# Designing a minibinder against an AAA+ ATPase domain

The surface this binder covers combines a loop near the target's N-terminus with helices and a tail near its C-terminus, mixing hydrophobic patches with charged side chains. The target is an AAA+ ATPase domain-containing protein from the Terrabacteria group, and the 74-residue binder meets it mainly through helices 3 and 4.

Target sequence: MLAEFFGFRVLPFSKEIPTTDLFPCAQHQELLARLQYCVRHRAFGLITGEVGSGKTTAIRTLYDLLDRSRNPFVYIADSKLTPTAFYRDVLTQLGVAAPYHFLSREARRLFEQTILDGYRLHGLQPVIVLDEAHLLPHAMLQEVRFLLNFHLDSACPMTFLLVGQSELRGMLRLRTFEAIAHRVQVRYHLGPLSEEESVAYIRHHLRRTGVDHDIFSEQALQKIAAESRGLPRVINTLCTNCLLDACSREQRFVDEANVDRVLFELQDLQTAKGSSPW

Starting binder: DRRRYRRLLDRYFEDDAATPESIRALREIIDGSPAPPSLKRFLREVIDEYEDDDDPLTRQIIRRIRRVLRRALR

Structure prediction before any mutation:
């Protein structure tokens, strides 16, 4: 009886969802359209959103949609990235043998040669993503200026995406970054889900499991939506805790009492450790 | 043996920490428990999803898995 308790065929509320099964919210679809625009036009894009907002999910979706034989994909998330490390990492991900101890100028020159030759000789248009860009050293952000001047006459041969938390927008308002900020062609901020969207998100994930009846009461859904503040990661974790609470009590449903217990016990963990639940 | 698994639950999970040792013990208990295959699969997948996180919600998940296993081992 316990084994068939919920009847799940797949884990609900997982981070590792095939991109074809993602919850189709308006913000995600708009962001994806803007990312595709950046790729088509080799544009400079700025994407922001809070931790758990789904920025990485959108980037993964773009990766899955690209013809990577024409749009090589480079993804970098490194809070201590230096310009030399950046050039080396890009070259490595593009499959180019990079000498181990290049000076910064030599690494930049090889990077530029690789990008230009790929574009001119083979029609390659790389997509370069710097994630967690709000953590980048100012020297690395200044290097972005040179990347944006990397065109001759008419077209940049690559797409460049800066992705990070809201602090990234504040950093780019600083006078020292004005030249970079003026070159941003596409901006998007991925905000939290509305409470209505959060409820729909929960139901979408439950339908993926093969269970199509209401495991969660309406009151439970509304409370999770409110308490999660629309962040998908928080929704996933709260829902998983509620399912486990119900399972341990031999309940085949999740009601508001399950949600209340999960939230109450979370306060105990916060008090003992002094950490935020989110 | 049910008694052995119950002692492992008590020994490894007094502090709710998701250490590599406690995670290995959880997987062993899940696999050897009399719990039905679909519950074992669900619990294994939840552990795989959260084993690398160390926040209060993740610690709460580990605590709740332990409760589910204790009931199954009665």
């Amino acid at each position: 009886m316990l084994a068939e308790f919920f009847g799940f065929r797949v884990l609900p509320f997982s981070k590792e969802i095939p991109t074809t099964d993602l919850f189709p919210c308006a913000q995600h679809q708009e962001l994806l359209a803007r990312l595709q625009y950046c790729v088509r036009h080799r544009a400079f894009g700025l994407i922001t959103g809070e931790v758990g907002s789904g920025k990485t999910t959108a980037i993964r979706t773009l990766y899955d949609l690209l013809d990577r034989s024409r749009n090589p994909f480079v993804y970098i998330a490194d809070s201590k990235l230096t310009p030399t490390a950046f050039y080396r990492d890009v070259l490595t991900q593009l499959g180019v043998a990079a000498p181990y101890h290049f000076l910064s100028r030599e690494a930049r020159r090889l990077f530029e040669q690789t990008i230009l030759d790929g574009y001119r000789l083979h029609g390659l248009q790389p997509v370069i993503v710097l994630d967690e860009a709000h953590l980048l050293p100012h020297a690395m952000l200044q290097e972005v200026r040179f990347l944006l001047n990397f065109h001759l006459d008419s077209a940049c041969p690559m797409t460049f995406l800066l992705v990070g938390q809201s602090e990234l927008r504040g950093m780019l308002r600083l006078r020292t970054f004005e030249a970079i900020a003026h070159r941003v062609q596409v901006r998007y901020h991925l905000g939290p889900l509305s409470e209505e969207e959060s409820v729909a998100y929960i139901r979408h994930h439950l339908r993926r499991t093969g269970v199509d009846h209401d495991i969660f009461s309406e009151q439970a859904l509304q409370k999770i939506a409110a308490e999660s503040r629309g962040l998908p990661r928080v929704i996933n974790t709260l829902c998983t805790n509620c399912l486990l609470d119900a399972c341990s009590r031999e309940q085949r449903f999740v009601d508001e009492a399950n949600v209340d217990r999960v939230l109450f016990e979370l306060q105990d963990l916060q008090t003992a450790k002094g950490s935020s639940p989110w | 043996d049910r008694r052995r698994y119950r002692r492992l639950l008590d020994r490894y999970f007094e502090d709710d920490a998701a250490t590599p040792e406690s995670i290995r013990a959880l997987r062993e208990i899940i696999d050897g428990s009399p719990a039905p295959p679909s519950l074992k699969r669900f619990l294994r997948e939840v552990i795989d999803e959260y084993e690398d996180d160390d926040d209060p919600l993740t610690r709460q998940i580990i605590r709740r898995i332990r409760r589910v296993l204790r009931r199954a081992l009665r």

Nothing here is measured in a laboratory: structures and outcomes alike are computed predictions. Each variant is built from, and compared with, the best design so far, called the reference. Residues belong to the binder unless identified as the target's.

## Variant 1: position 60

With leucine in place of Gln60, in helix 4, predicted binding is stronger. Glutamine hydrogen-bonds to the backbone of target Val262 and lies against target Val262, Glu265 and Leu269. Leucine gives up the bond but also reaches target Asn241 and Leu266, and probably suits this largely hydrophobic pocket better. This variant becomes the reference.

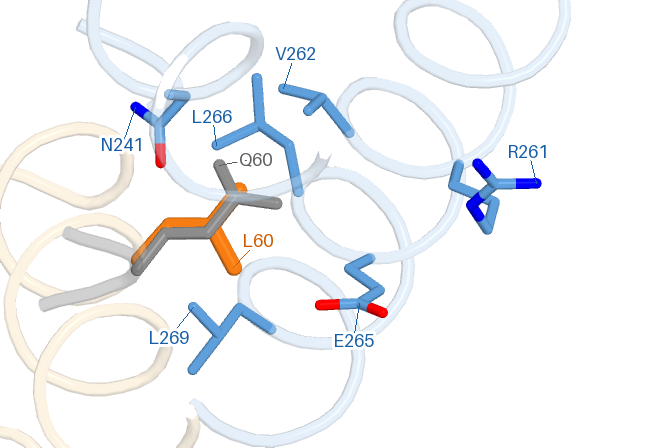
Leucine in place of Gln60 near target Val262, Leu266 and Leu269, with the old side chain gray, the new one orange and target residues blue. Dashes in these pictures mark polar contacts in a single prediction; the description keeps to bonds found in a majority of the models.

## Variant 2: position 50

Valine in place of Tyr50, in helix 3, weakens predicted binding. Tyrosine rests against target Thr237 and Thr240, hydrogen-bonding to the latter. Valine is shorter and lacks the hydroxyl, a plausible cause, although the variant cannot be placed reliably on the target.

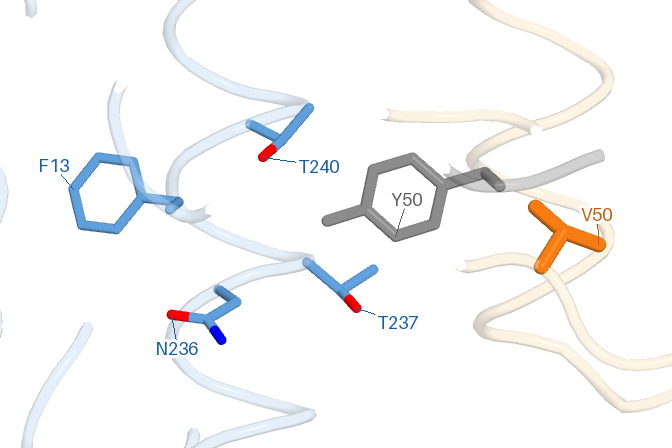
Valine in place of Tyr50, with target Asn236, Thr237 and Thr240.

## Variant 3: positions 39 and 61

Asparagine in place of Leu39 and leucine in place of Ile61 make predicted binding much weaker. In the reference, Leu39 of helix 3 only grazes target Cys247, while Ile61 of helix 4 sits among target Thr237, Thr240, Asn241 and Leu244. No dependable complex emerges, and either added polarity or altered shape could be responsible.

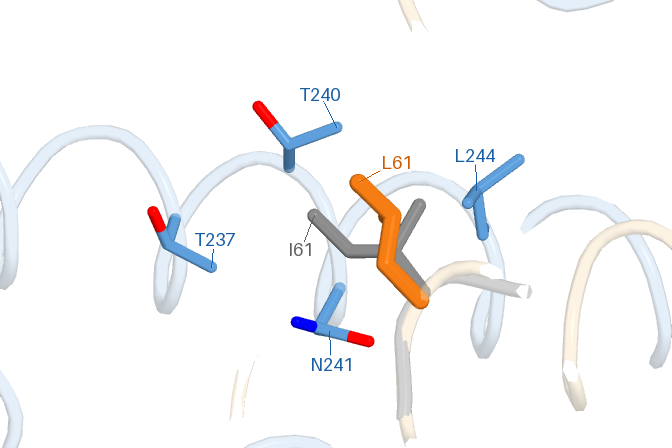
Leucine in place of Ile61, with target Thr240, Asn241 and Leu244.

## Variant 4: position 57

Predicted binding is much weaker with aspartate in place of Leu57, early in helix 4. Leucine nestles against target Thr237, Leu238, Leu266 and Trp278. The variant's position is uncertain, but burying a charge among such neighbors is probably costly.

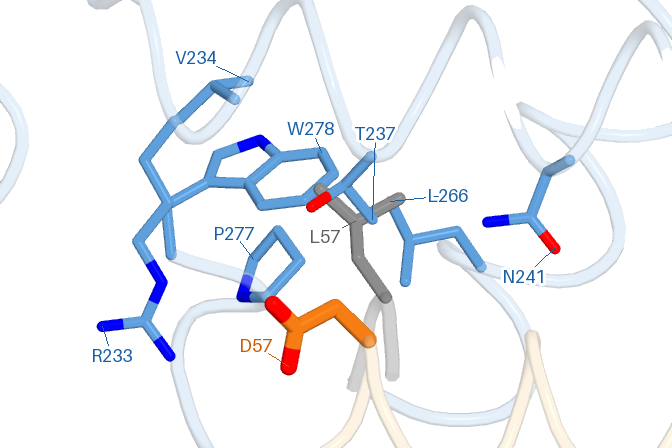
Aspartate in place of Leu57, with target Thr237, Leu266 and Trp278.

## Variant 5: position 65

Proline in place of Ile65 sharply weakens predicted binding. Isoleucine touches target Leu244 from the middle of helix 4. Proline lacks the backbone amide hydrogen that a helix needs, so it may distort this whole binding segment, and no reliable arrangement is found.

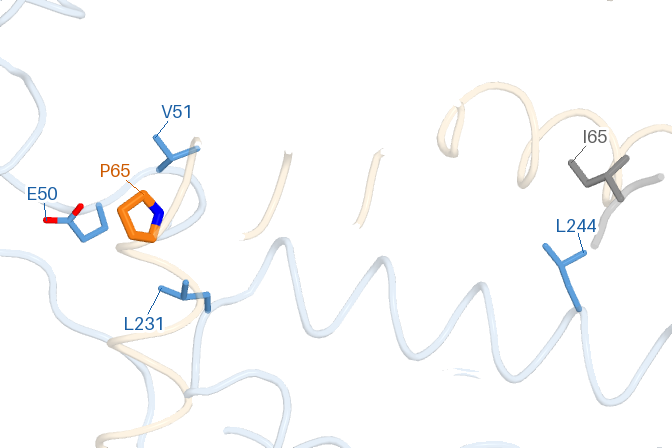
Proline in place of Ile65, with the variant laid onto the earlier design's pose and target Leu231 and Leu244 drawn.

## Variant 6: position 67

Glutamate in place of Arg67, in helix 4, leaves predicted binding about the same. A salt bridge to target Glu265 gives way to a negative charge near target Asp245 and Glu265. The contacts do not explain this tolerance. The reference keeps arginine.

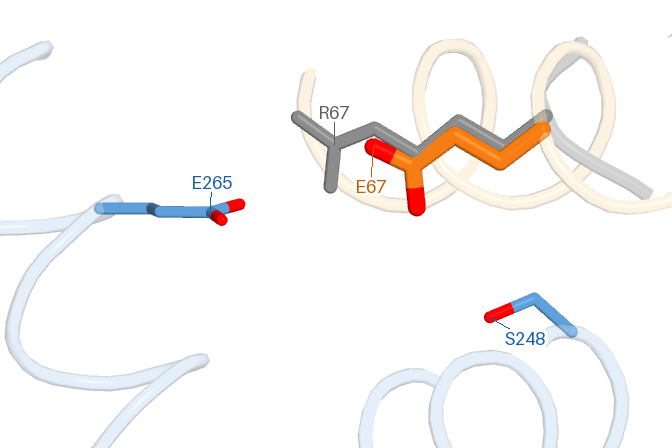
Glutamate in place of Arg67, with target Ser248 and Glu265.

## Variant 7: positions 36, 63 and 71

This variant has threonine in place of Pro36, lysine in place of Arg63 and proline in place of Arg71, and its predicted binding is weaker. Pro36, in a loop, touches target Ala3. In helix 4, Arg63 meets target Leu269, and Arg71 meets target Ser248 and Glu250. Proline might fray the helix end, but the complex is uncertain and no mutation is isolated.

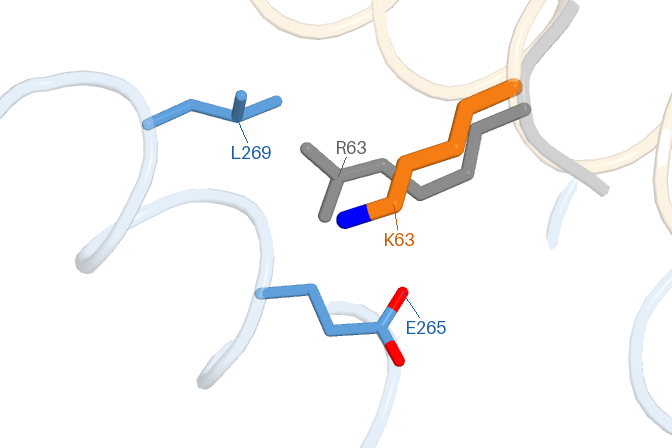
Lysine in place of Arg63, with target Glu265 and Leu269.

## Variant 8: positions 45, 53 and 64

Aspartate in place of Glu45, glutamate in place of Asp53 and asparagine in place of Arg64 together strengthen predicted binding. In helix 3, Asp45 has less contact with target Leu11. The longer Glu53, in a loop, turns a marginal contact with target Arg233 into a salt bridge. In helix 4, Asn64 trades salt bridges with target Asp245 and Glu265 for a hydrogen bond to target Asn241. Credit cannot be divided, and all three enter the reference.

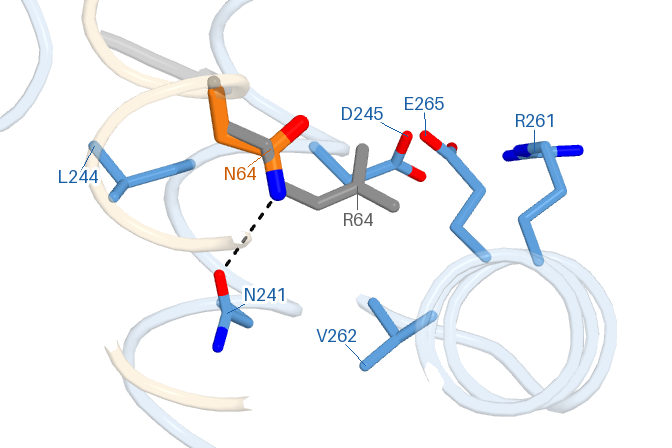
Asparagine in place of Arg64, with target Asn241, Asp245 and Glu265.

## Variant 9: positions 60, 68 and 74

With alanine in place of Leu60, isoleucine in place of Val68 and alanine in place of Arg74, predicted binding is much weaker. Ala60 hardly reaches the pocket that leucine fills. Ile68, in helix 4, keeps valine's partners, and the terminal residue loses only a faint contact with target Glu250. The emptied pocket is the likeliest cause, though it is not tested alone.

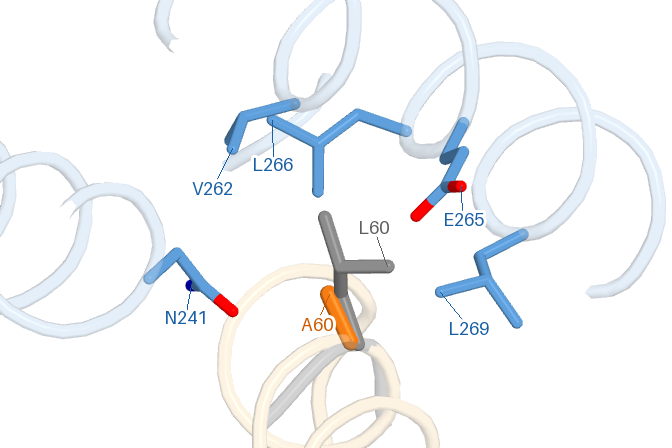
Alanine in place of Leu60, with target Val262, Leu266 and Leu269.

## Variant 10: positions 38 and 57

Predicted binding is stronger with aspartate in place of Ser38 and glycine in place of Leu57. Where serine only brushes the target's N-terminal loop, Asp38 in helix 3 hydrogen-bonds to the backbone of target Phe5, Phe6 and Gly7. Gly57 loses leucine's packing, but keeps its backbone bond to target Asn241 and gains one to target Pro277.

Either mutation may drive the gain, and both join the reference. Leucine is evidently dispensable here, which suggests that charge is the problem in variant 4.

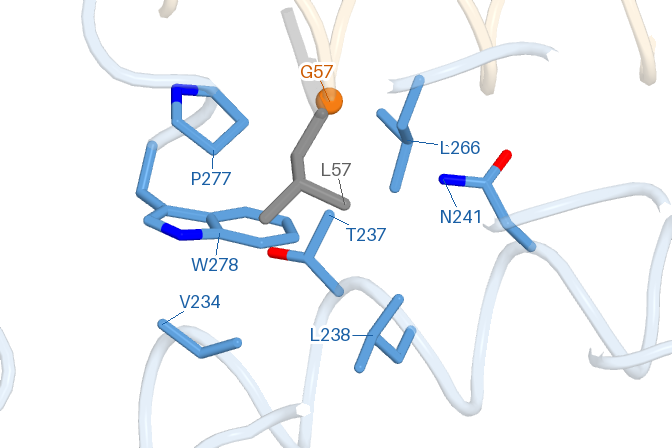
Glycine in place of Leu57, with target Asn241, Leu266 and Pro277.

## Variant 11: positions 38 and 60

Serine in place of Asp38 and glutamine in place of Leu60, both starting residues, give weaker predicted binding. Serine loses the bonds to the target's loop. Glutamine makes hydrogen bonds but no longer touches target Leu266. The result agrees with variant 1, so it cannot establish Asp38's own contribution.

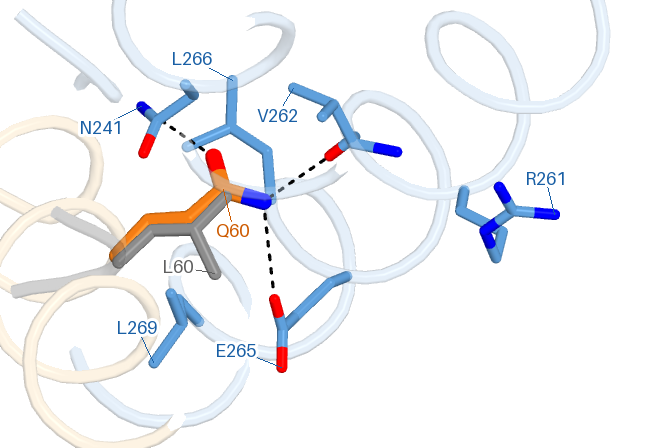
Glutamine in place of Leu60, with target Asn241, Val262, Glu265 and Leu266.

## Variant 12: positions 38, 50 and 56

Glutamine in place of Asp38, methionine in place of Tyr50 and glutamate in place of Pro56 greatly weaken predicted binding. Gln38 lacks aspartate's bonds to the target backbone, and Met50 gives up light contacts around target Thr237. Glu56, at the start of helix 4, leaves target Ser276 and Pro277 and bonds to target Ser275. The lost bonds at 38 may matter, but the effects are entangled.

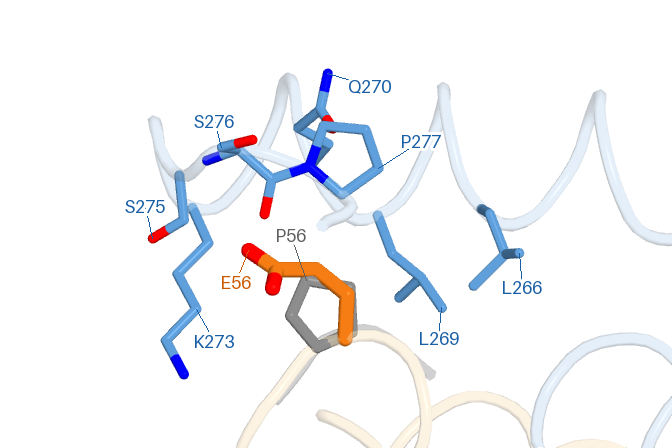
Glutamate in place of Pro56, with target Ser275, Ser276 and Pro277.

## Variant 13: positions 49, 56 and 59

Combining aspartate in place of Glu49, tyrosine in place of Pro56 and glutamate in place of Arg59 yields weaker predicted binding. Asp49, in helix 3, keeps hydrogen bonds to target Ser14 and Lys15 but loses target Leu11. Glu59, in helix 4, replaces repulsion from target Lys273 with a salt bridge. Tyr56 moves from the target's tail toward target Leu266, and Gly57 loses its bond to target Asn241. These losses may outweigh the improved charge pairing.

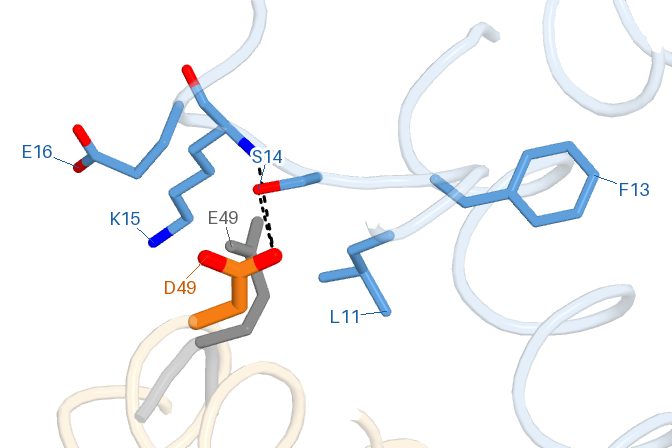
Aspartate in place of Glu49, with target Leu11, Ser14 and Lys15.

## Variant 14: positions 49 and 71

Predicted binding hardly changes with leucine in place of Glu49 and lysine in place of Arg71. Leu49 loses the hydrogen bonds to target Ser14 and Lys15, and Lys71 touches target Glu250 without the former salt bridge. These polar links appear dispensable, perhaps because water competes for them. The reference stays.

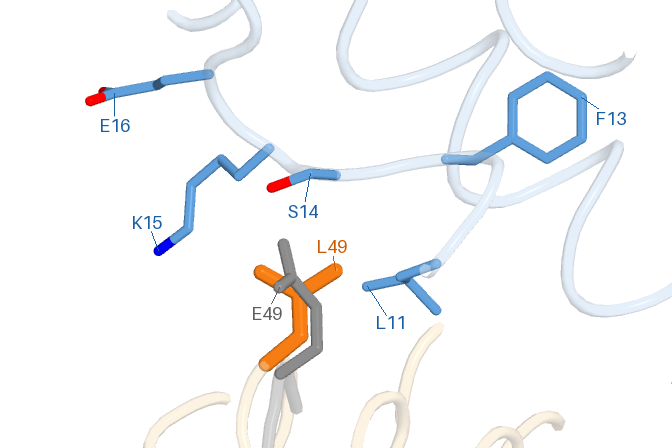
Leucine in place of Glu49, with target Leu11, Ser14 and Lys15.

## Variant 15: positions 35, 53 and 64

Glutamate in place of Ala35, leucine in place of Glu53 and glutamine in place of Asn64 leave predicted binding essentially level. Loop position 35 makes no lasting contact either way. Leu53 loses salt bridges to target Lys15 and Arg233, while Gln64 still bonds to target Asn241, now at its backbone. This argues against those bridges being essential. None of the mutations is kept.

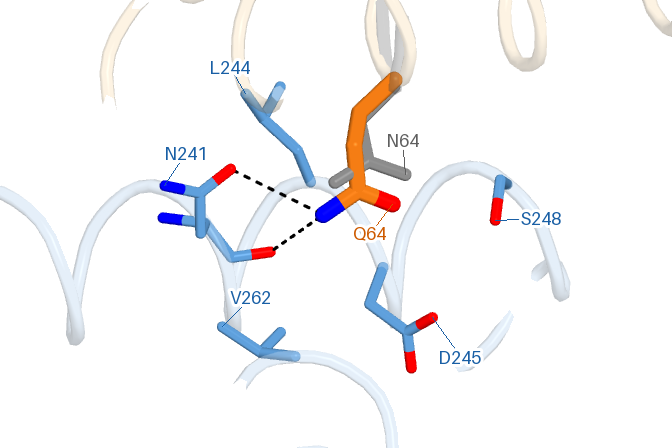
Glutamine in place of Asn64, with target Asn241, Leu244 and Asp245.

## Variant 16: position 56

Alanine in place of Pro56 gives similar predicted binding. It retains target Leu269 and Pro277 as neighbors, loses target Gln270 and adds a backbone hydrogen bond to target Ser276. A small residue seems sufficient, and the reference keeps proline.

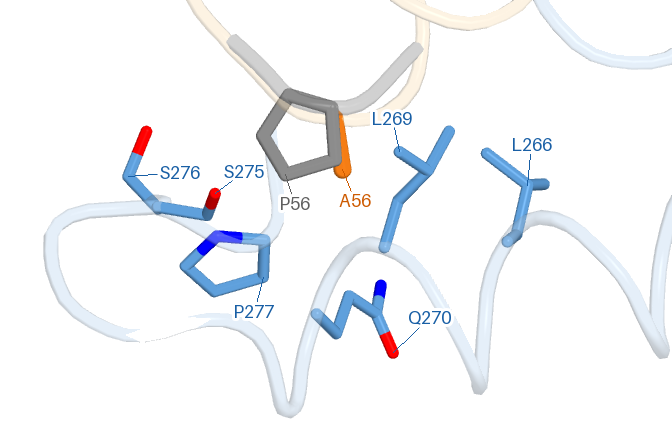
Alanine in place of Pro56, with target Leu269, Ser276 and Pro277.

## What this target wants from a binder

The best design is variant 10, carrying Asp38, Asp45, Glu53, Gly57, Leu60 and Asn64. Its interface is modelled with confidence, and its predicted binding is much stronger than the starting binder's.

Final binder: DRRRYRRLLDRYFEDDAATPESIRALREIIDGSPAPPDLKRFLRDVIDEYEDEDDPGTRLIIRNIRRVLRRALR

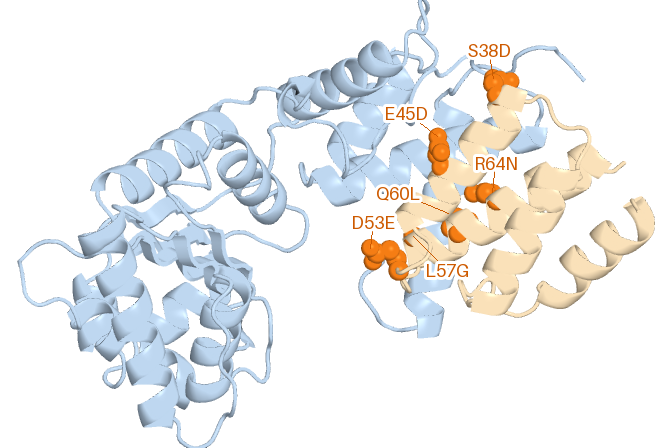
The whole final complex, with the target pale blue, the binder pale orange and side chains that differ from the start as orange spheres.

The predictions favor a hydrophobic face on helix 4. Leucine at 60, against target Val262, Leu266 and Leu269, has the clearest support, while Ile61 and Ile65 cover target Leu244. On helix 3, tyrosine is preferred to valine at 50, and Phe42, never mutated, spans target Phe8, Leu11 and Leu244.

With support only from combined mutations, the predictions also favor aspartate at 38 for the target's N-terminal backbone, glycine at 57 beside its tail, and a neutral amide at 64 for target Asn241. Proline or alanine serves at 56, and the charged contacts at 49, 53, 67 and 71 appear replaceable.

They disfavor aspartate at 57, proline in the middle of helix 4, and a polar or, probably, undersized side chain at 60.